# Side-chain substitutions in a minibinder against Entamoeba ribosomal protein L14

The target was the putative 60S ribosomal protein L14 from Entamoeba.

Target sequence: MVFSRFVEVGRVVLMKTGPFASKLAVIVEILDHNRVLVDGPQAITGVPRQVVNLNTISLTSFVVNKVTRGMTHKKLCLRFTQDAIIKRFNKTATGKAIEKRILREKMTDFDKFQVSIINRKINAAAKIAVSKKAH

Starting binder: DIQDDVRALLEAYRDKLGDKARELIEILDRIQRGEYSRVEYYRRLVDFNRRALDAFIDLMARDAEFAERYIDNIRYLAAYYVSYARELRYLLSQ

This is the structural model for those sequences.
Amino acid sequence: MVFSRFVEVGRVVLMKTGPFASKLAVIVEILDHNRVLVDGPQAITGVPRQVVNLNTISLTSFVVNKVTRGMTHKKLCLRFTQDAIIKRFNKTATGKAIEKRILREKMTDFDKFQVSIINRKINAAAKIAVSKKAH
Amino acid sequence: DIQDDVRALLEAYRDKLGDKARELIEILDRIQRGEYSRVEYYRRLVDFNRRALDAFIDLMARDAEFAERYIDNIRYLAAYYVSYARELRYLLSQ
Repeated sequence: MVFSRFVEVGRVVLMKTGPFASKLAVIVEILDHNRVLVDGPQAITGVPRQVVNLNTISLTSFVVNKVTRGMTHKKLCLRFTQDAIIKRFNKTATGKAIEKRILREKMTDFDKFQVSIINRKINAAAKIAVSKKAH
Repeated sequence: DIQDDVRALLEAYRDKLGDKARELIEILDRIQRGEYSRVEYYRRLVDFNRRALDAFIDLMARDAEFAERYIDNIRYLAAYYVSYARELRYLLSQ
């Protein structure tokens, strides 16, 4: 499963560290065995074109179609948008986990208390449903 | 983005949610098409998500398959609702 994701031009990666952690980028050039050139594209994901070490990124299952080595930012934006990468990533378990973590990081103690009240209602409804199914 | 997922769920369960699903989809359409002030936009968004959340929780109690399949999605919606309510409180405090 993990071995089906190769470092290649067009591969969508998730930034692990630095100021762009948890943001997506596209490999636009492979520089050597440890380094790649990525671009968000910056206009879409906020990640500027930069050289990164492979240790600082995670490969996703997504590859942007028709990306060529050294593709311009403008062309990359078009290809990235055509493949709807953001929408597709947000539906994955990883994308949902990242968004959930961001929401939790913004929550105050009051917000967490409000969520717990609603979760009680959700859990109660689930228990009722299980009870009805059993009978 | 989350609202697209909520719309899809309302549409998928229109038969079991009845007129409530139709009403909520119409409300969401107005929110997405309207040109509202930031405060008014968040008022409507908060109210919409509260009503959608309540409708889904009620359906959970009535439908074990729905509950099993979507309980995590509904918990996720609850976090979004609270986040939108927080933004509304901030805007009203200015």

All structures and effects described here were computed, with each outcome resting on a model's assessment of the interface and none on measurement.

## Helix 3 and the region around the target's D111

The first step was L53→R, in helix 3 of the binder, where the leucine lay against the target's I118. It would seem that this left predicted affinity lower, so the starting design remained the parent sequence, the baseline for the next substitution. The variant could not be placed reliably on the target. Arginine's bulky charged tip may have been a poor neighbor for isoleucine, but there were no contacts to check that against.

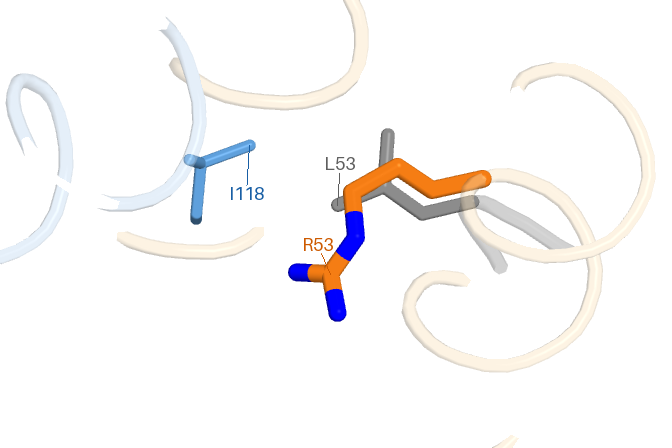
The binder's L53→R beside the target's I118, with the old side chain in gray, the new one in orange and target residues in blue. Throughout, dashed lines are the polar contacts of just the one model drawn; the text goes by what most predictions agree on, which may be fewer bonds.

Next came R86→T in helix 4. The arginine touched the target's K106, hydrogen-bonded to its backbone and formed a salt bridge with D111. Expected effect on affinity: essentially none, and the substitution was not kept. Threonine lost K106 but touched and hydrogen-bonded to D111, suggesting that a short polar group could stand in here.

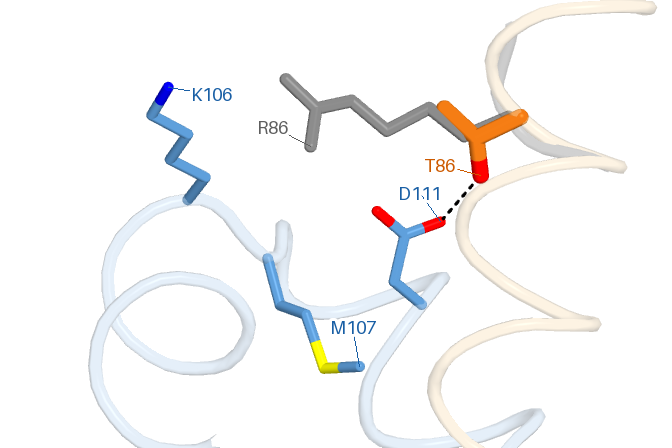
R86→T with the target's K106, M107 and D111.

The third step combined E68→Y, Y81→R and R89→N, all in helix 4. On the target, E68 had only grazed K133, Y81 had rested on I118, and R89 had leaned on F110 while pairing with D111. Our model estimated that the combination diminished binding, and it was dropped. No dependable complex emerged, and this step alone could not separate the substitutions.

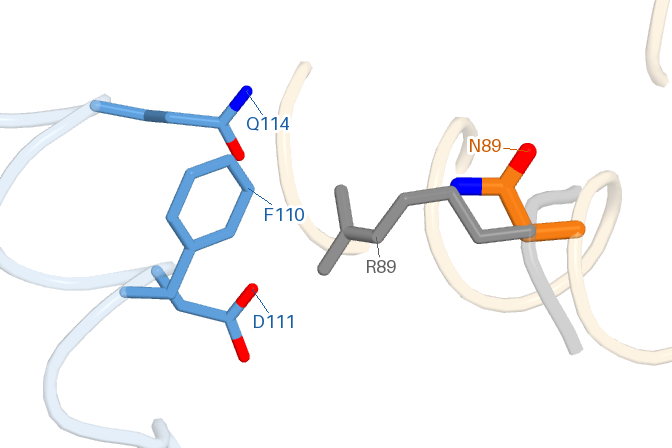
R89→N, one of the combined substitutions, with the target's F110, D111 and Q114.

R89→N was then tried alone, again replacing the arginine that met the target's F110 and D111. It would seem that this lowered predicted affinity, and R89 stayed. The binding mode was again uncertain, so this substitution could have sufficed to spoil the previous combination. Asparagine is short and neutral, and presumably could neither cover the aromatic ring nor replace the salt bridge.

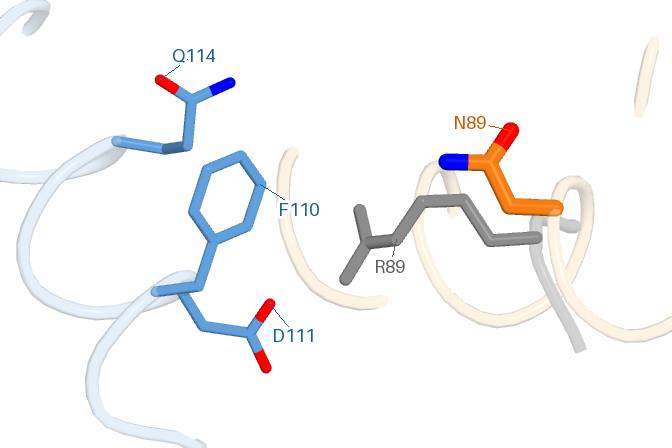
R89→N alone, with the target's F110, D111 and Q114.

R86→D reversed the charge of the other arginine paired with the target's D111, the one that also reached K106. Expected effect on affinity: about none, leaving the parent sequence unchanged. Aspartate still touched D111, despite their like charges. The contacts did not explain that tolerance, but the salt bridge from position 86 appeared dispensable.

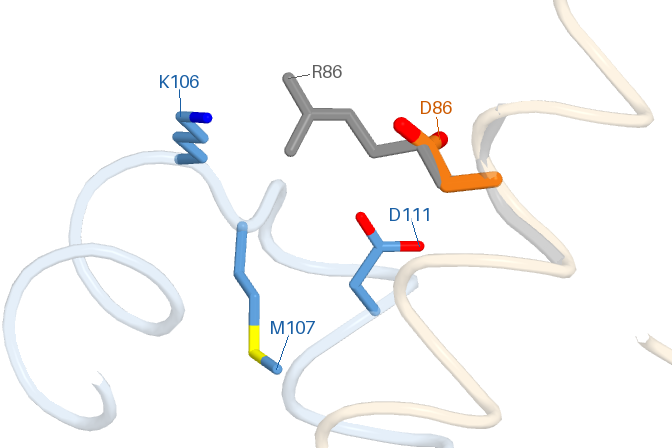
R86→D with the target's K106, M107 and D111.

## Helix 4 along the target's helical surface

R75→K replaced a helix 4 arginine that lay on the target's I122 and hydrogen-bonded to N123. Our model estimated that it boosted binding, and it entered the parent sequence. Lysine preserved both interactions and also touched the target's N119. Elsewhere, the binder's A67 gained the target's A126, while its I57 lost K121. The slimmer side chain may have let the helices settle together more comfortably.

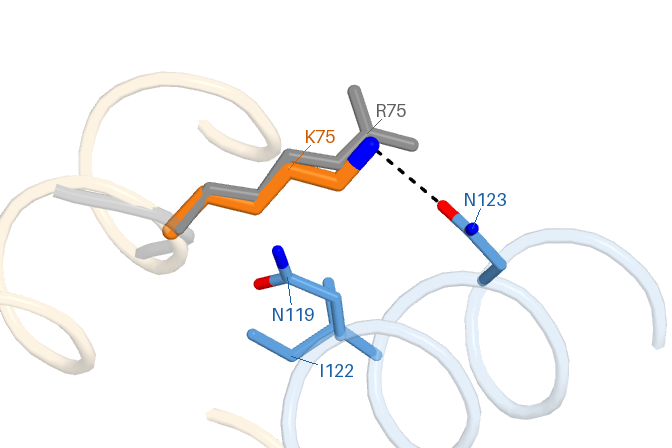
R75→K with the target's N119, I122 and N123.

The following step made D47→E in helix 3, with E65→D and A79→L in helix 4. Neither acidic residue had a lasting target contact, and A79 only brushed the target's L103, M107 and V115. It would seem that the trio left predicted affinity higher, and all were carried forward.

E47 stayed out of contact, D65 formed a salt bridge with the target's K133, and L79 settled against K100, R104, M107 and V115. The binder's Y76 lost its hydrogen bond to the target's E99. Leucine plausibly filled space that alanine had left open, among nonpolar residues and the carbon stems of basic ones. The new salt bridge could also have helped, so no single substitution could be credited.

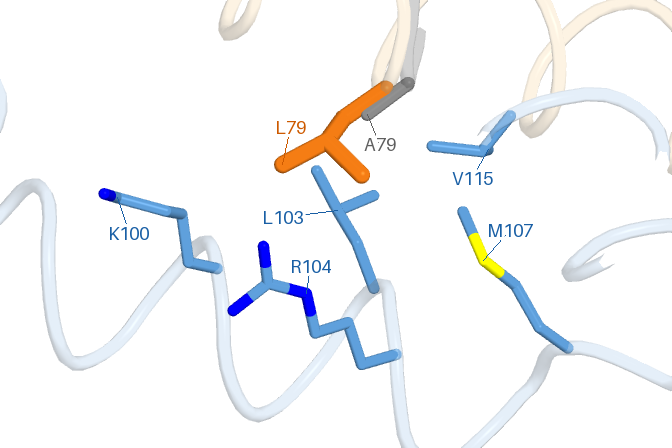
A79→L with the target's K100, L103, R104, M107 and V115.

R86→H returned to the helix 4 arginine, which in this parent sequence touched the target's K106 and D111. Expected effect on affinity: none to speak of, so arginine remained. Histidine touched and hydrogen-bonded to D111, much as threonine had. With such different replacements tolerated, the position seemed to ask little of its side chain.

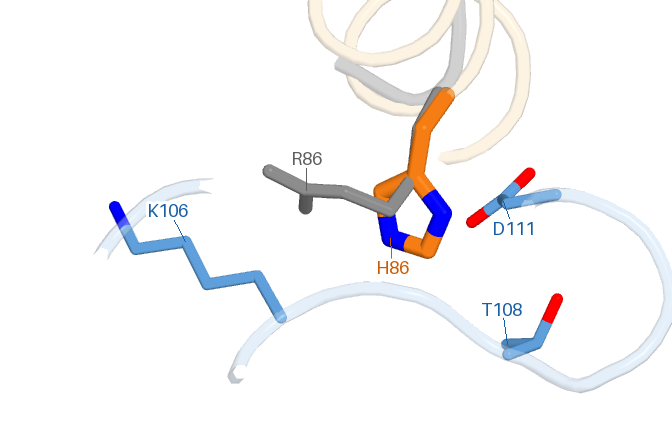
R86→H with the target's K106, T108 and D111.

A78→Y enlarged a helix 4 alanine that sat against the target's I118. Our model estimated that it did not appreciably change binding, and it was not adopted. Tyrosine touched the target's V115 as well as I118, and the binder's M60 and L79 gained A126 and L103, respectively. However, the binder's Y76, V82 and R86 lost the target's K96, Q114 and D111, in that order. The ring seemed to redistribute the packing without improving it.

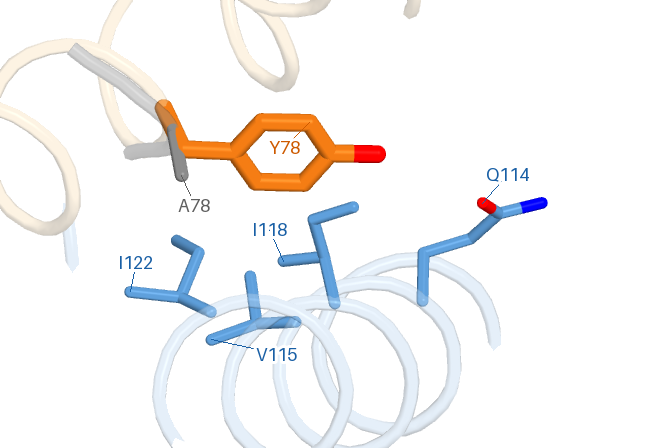
A78→Y with the target's Q114, V115, I118 and I122.

The next step joined I57→V in helix 3 with D65→E and K75→N in helix 4. On the target, I57 had touched I122, D65 had paired with K133, and K75 had met N119, I122 and N123. It would seem that the set left predicted affinity about where it was, and none of it was kept.

V57 touched the target's K121 instead, and E65 lost the salt bridge. N75 stayed on I122 and hydrogen-bonded to both N119 and N123, as suits an amide among amides. Nearby packing also shifted, with the binder's M60 gaining the target's A125 and A126 and its I71 trading I122 for N123. Gains and losses may have canceled.

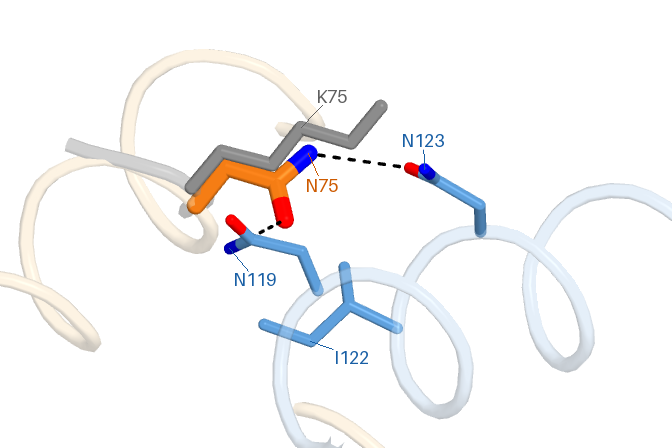
K75→N with the target's N119, I122 and N123.

Y80→H changed a helix 4 tyrosine that had touched the target's E99 and L103 and hydrogen-bonded to E99. Expected effect on affinity: beneficial, and the parent sequence took up H80. Histidine retained only L103, while the binder's Y76 picked up contact with E99. The smaller ring may have made room for that neighbor, although the contacts offered no clear explanation.

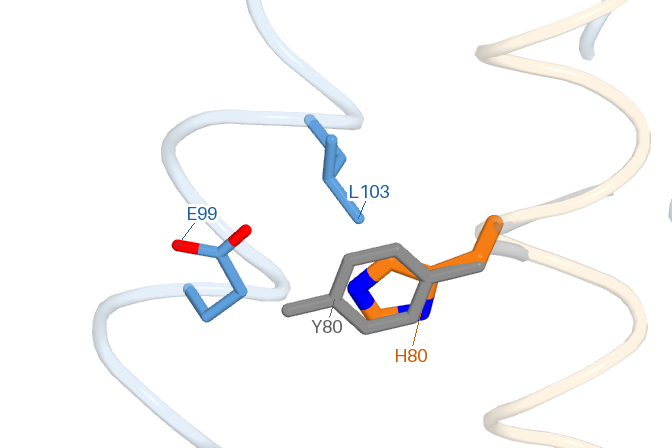
Y80→H with the target's E99 and L103.

L79→G removed the helix 4 side chain that by then sat among the target's K100, L103, R104, M107 and V115. Our model estimated that it greatly diminished binding, and leucine was retained. Glycine barely reached M107 and V115. The binder's Y76 and H80 both gained hydrogen bonds to the target's E99, which apparently could not compensate. The emptied space was the likely cause, perhaps compounded by glycine's tendency to destabilize helices.

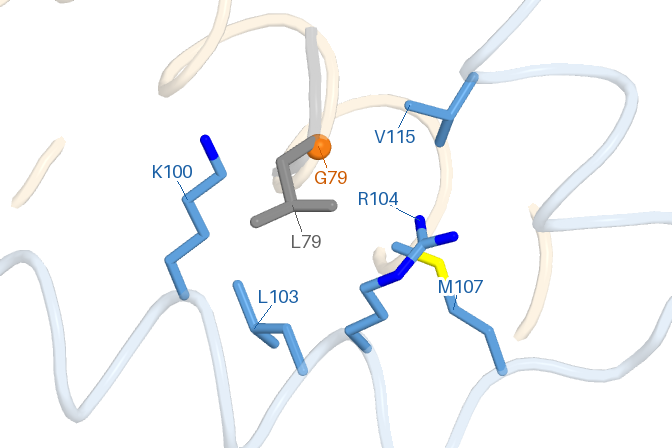
L79→G with the target's K100, L103, R104, M107 and V115.

## The supporting helices and the face of helix 4

I27→M altered a helix 2 residue with no persistent target contact. It would seem that this left predicted affinity roughly unchanged, and it was set aside. Methionine made no steady contact either, though the binder's Y76 lost the target's E99. A hydrophobic exchange away from the interface probably had little to act on.

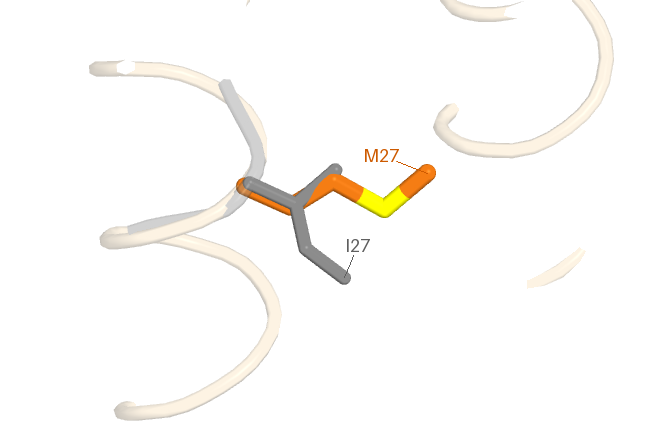
I27→M, with no target residue close enough to be drawn.

Y76→M replaced the helix 4 tyrosine lying along the target's K96, E99 and K100. Expected effect on affinity: about neutral, so Y76 stayed. Methionine kept K96 and E99 but missed K100. Among other shifts, the binder's H80 gained a hydrogen bond to E99, and its D4 lost a salt bridge with the target's K87. A flexible nonpolar chain seemed able to cover these charged residues' stems about as well as a ring.

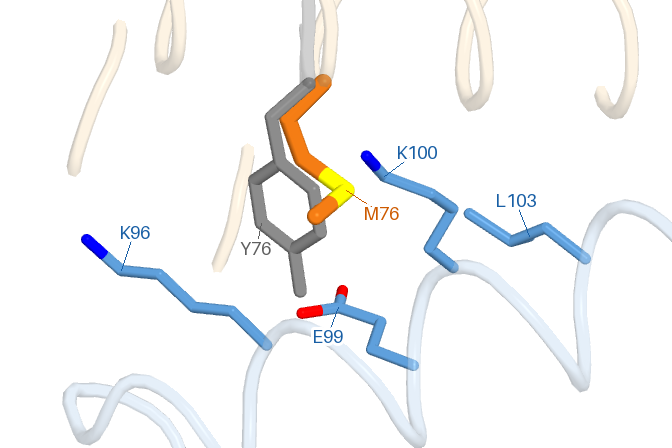
Y76→M with the target's K96, E99, K100 and L103.

L53→K revisited the helix 3 leucine, which now only skimmed the target's I118. Our model estimated that it did not materially change binding, and the parent sequence stood. Lysine rested against I118, presumably through its carbon chain. Positive charge alone was therefore an unlikely explanation for the earlier arginine result. Either side-chain shape or the intervening substitutions could have made the difference.

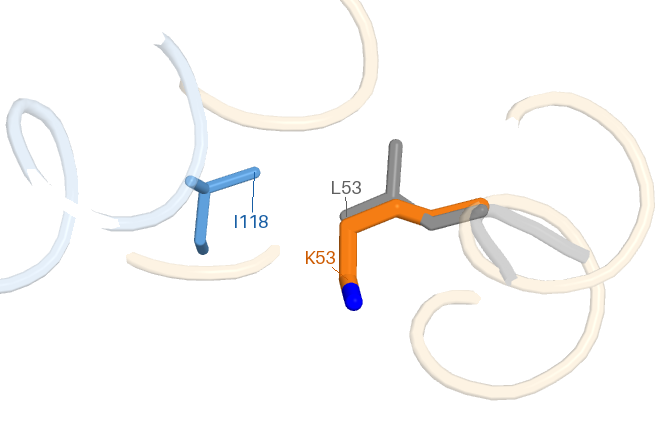
L53→K with the target's I118.

V82→H changed a helix 4 valine nestled among the target's M107, D111, Q114 and V115. It would seem that this left predicted affinity far lower, and it was discarded. Histidine kept only Q114 and V115, while the binder's Y76, R86 and R89 lost packing against the target's E99, D111 and F110, respectively. The larger, more polar ring probably did not fit this snug site and disturbed the contacts along the helix.

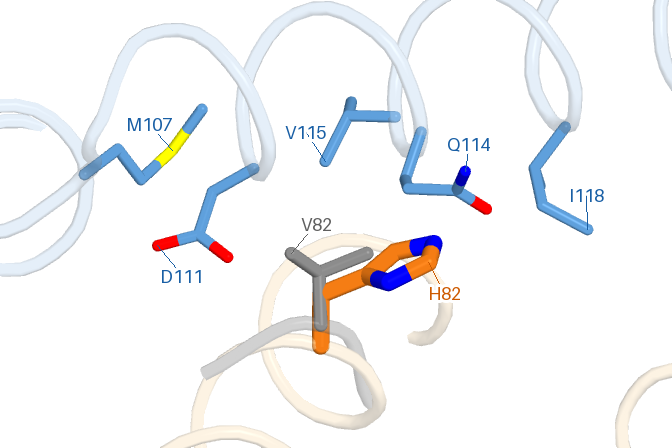
V82→H with the target's M107, D111, Q114, V115 and I118.

Y81→V shortened the neighboring tyrosine, which lay on the target's I118. Expected effect on affinity: little or none, and it was not carried forward. Valine had no stable target contact, suggesting that the ring contributed little, perhaps because the binder's A78 also covered I118.

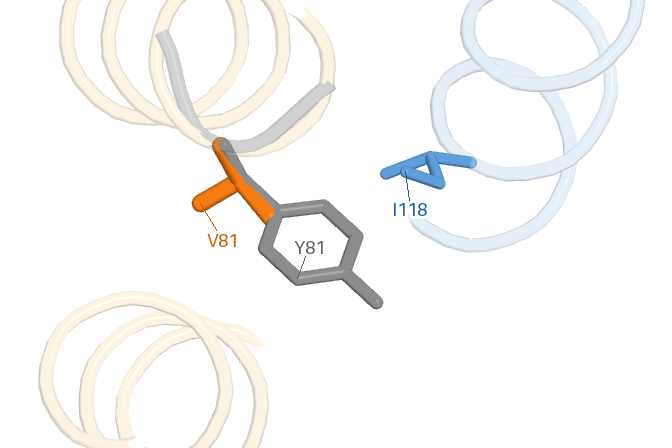
Y81→V with the target's I118.

D63→E lengthened a residue in the loop before helix 4 that just grazed the target's A129. Our model estimated that it did not noticeably change binding, so D63 remained. Glutamate likewise barely met A129. The binder's E68 gained a salt bridge with the target's K133, but that peripheral pairing apparently added little.

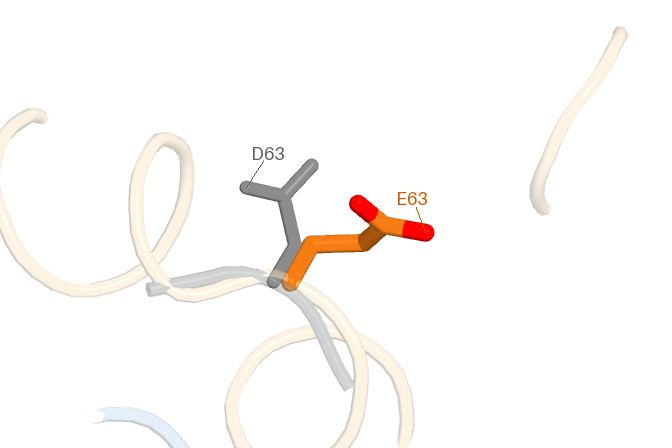
D63→E, with no target residue near enough to be shown.

## The whole interface

The best design carried D47→E, E65→D, R75→K, A79→L and Y80→H. It was predicted to bind far better than the starting design, with a confidently modeled interface.

Final binder: DIQDDVRALLEAYRDKLGDKARELIEILDRIQRGEYSRVEYYRRLVEFNRRALDAFIDLMARDADFAERYIDNIKYLALHYVSYARELRYLLSQ

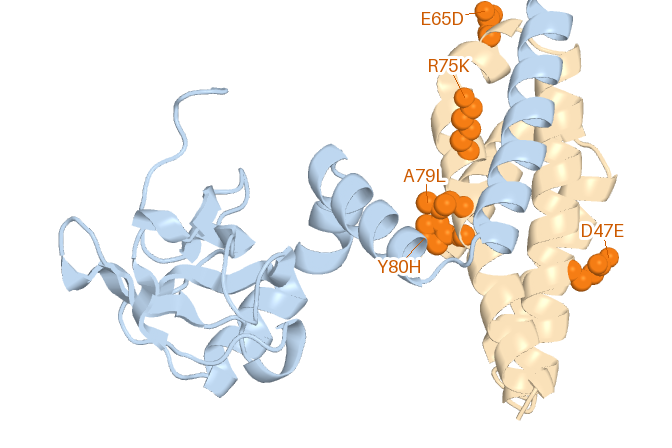
The final complex, with the target in pale blue, the binder in pale orange and the side chains that differ from the start as orange spheres.

The predictions favored a binder whose helix 4 ran along the target with closely fitted nonpolar side chains at its center. The clearest preferences were leucine at binder position 79, filling the space beside the target's L103, M107 and V115, and compact valine at 82, between M107, D111, Q114 and V115. The binder's I57, M60, I71 and I74 gathered around the target's I122, although their individual contributions were not isolated.

Around that center, the predictions favored arginine at binder position 89, which both covered the target's F110 and paired with D111. Lysine was preferred to arginine at 75, beside the target's N119, I122 and N123, and histidine to tyrosine at 80, against L103. Aspartate at 65 paired with the target's K133, but its separate value remained uncertain. Binder positions 76, 78, 81 and 86 tolerated the single substitutions tried, and extra polar contacts did not reliably improve predicted binding.

The predictions argued most strongly against stripping the side chain from position 79 or putting a bulky polar ring at 82. They also disfavored asparagine at 89 and, at least in the starting design, arginine at 53.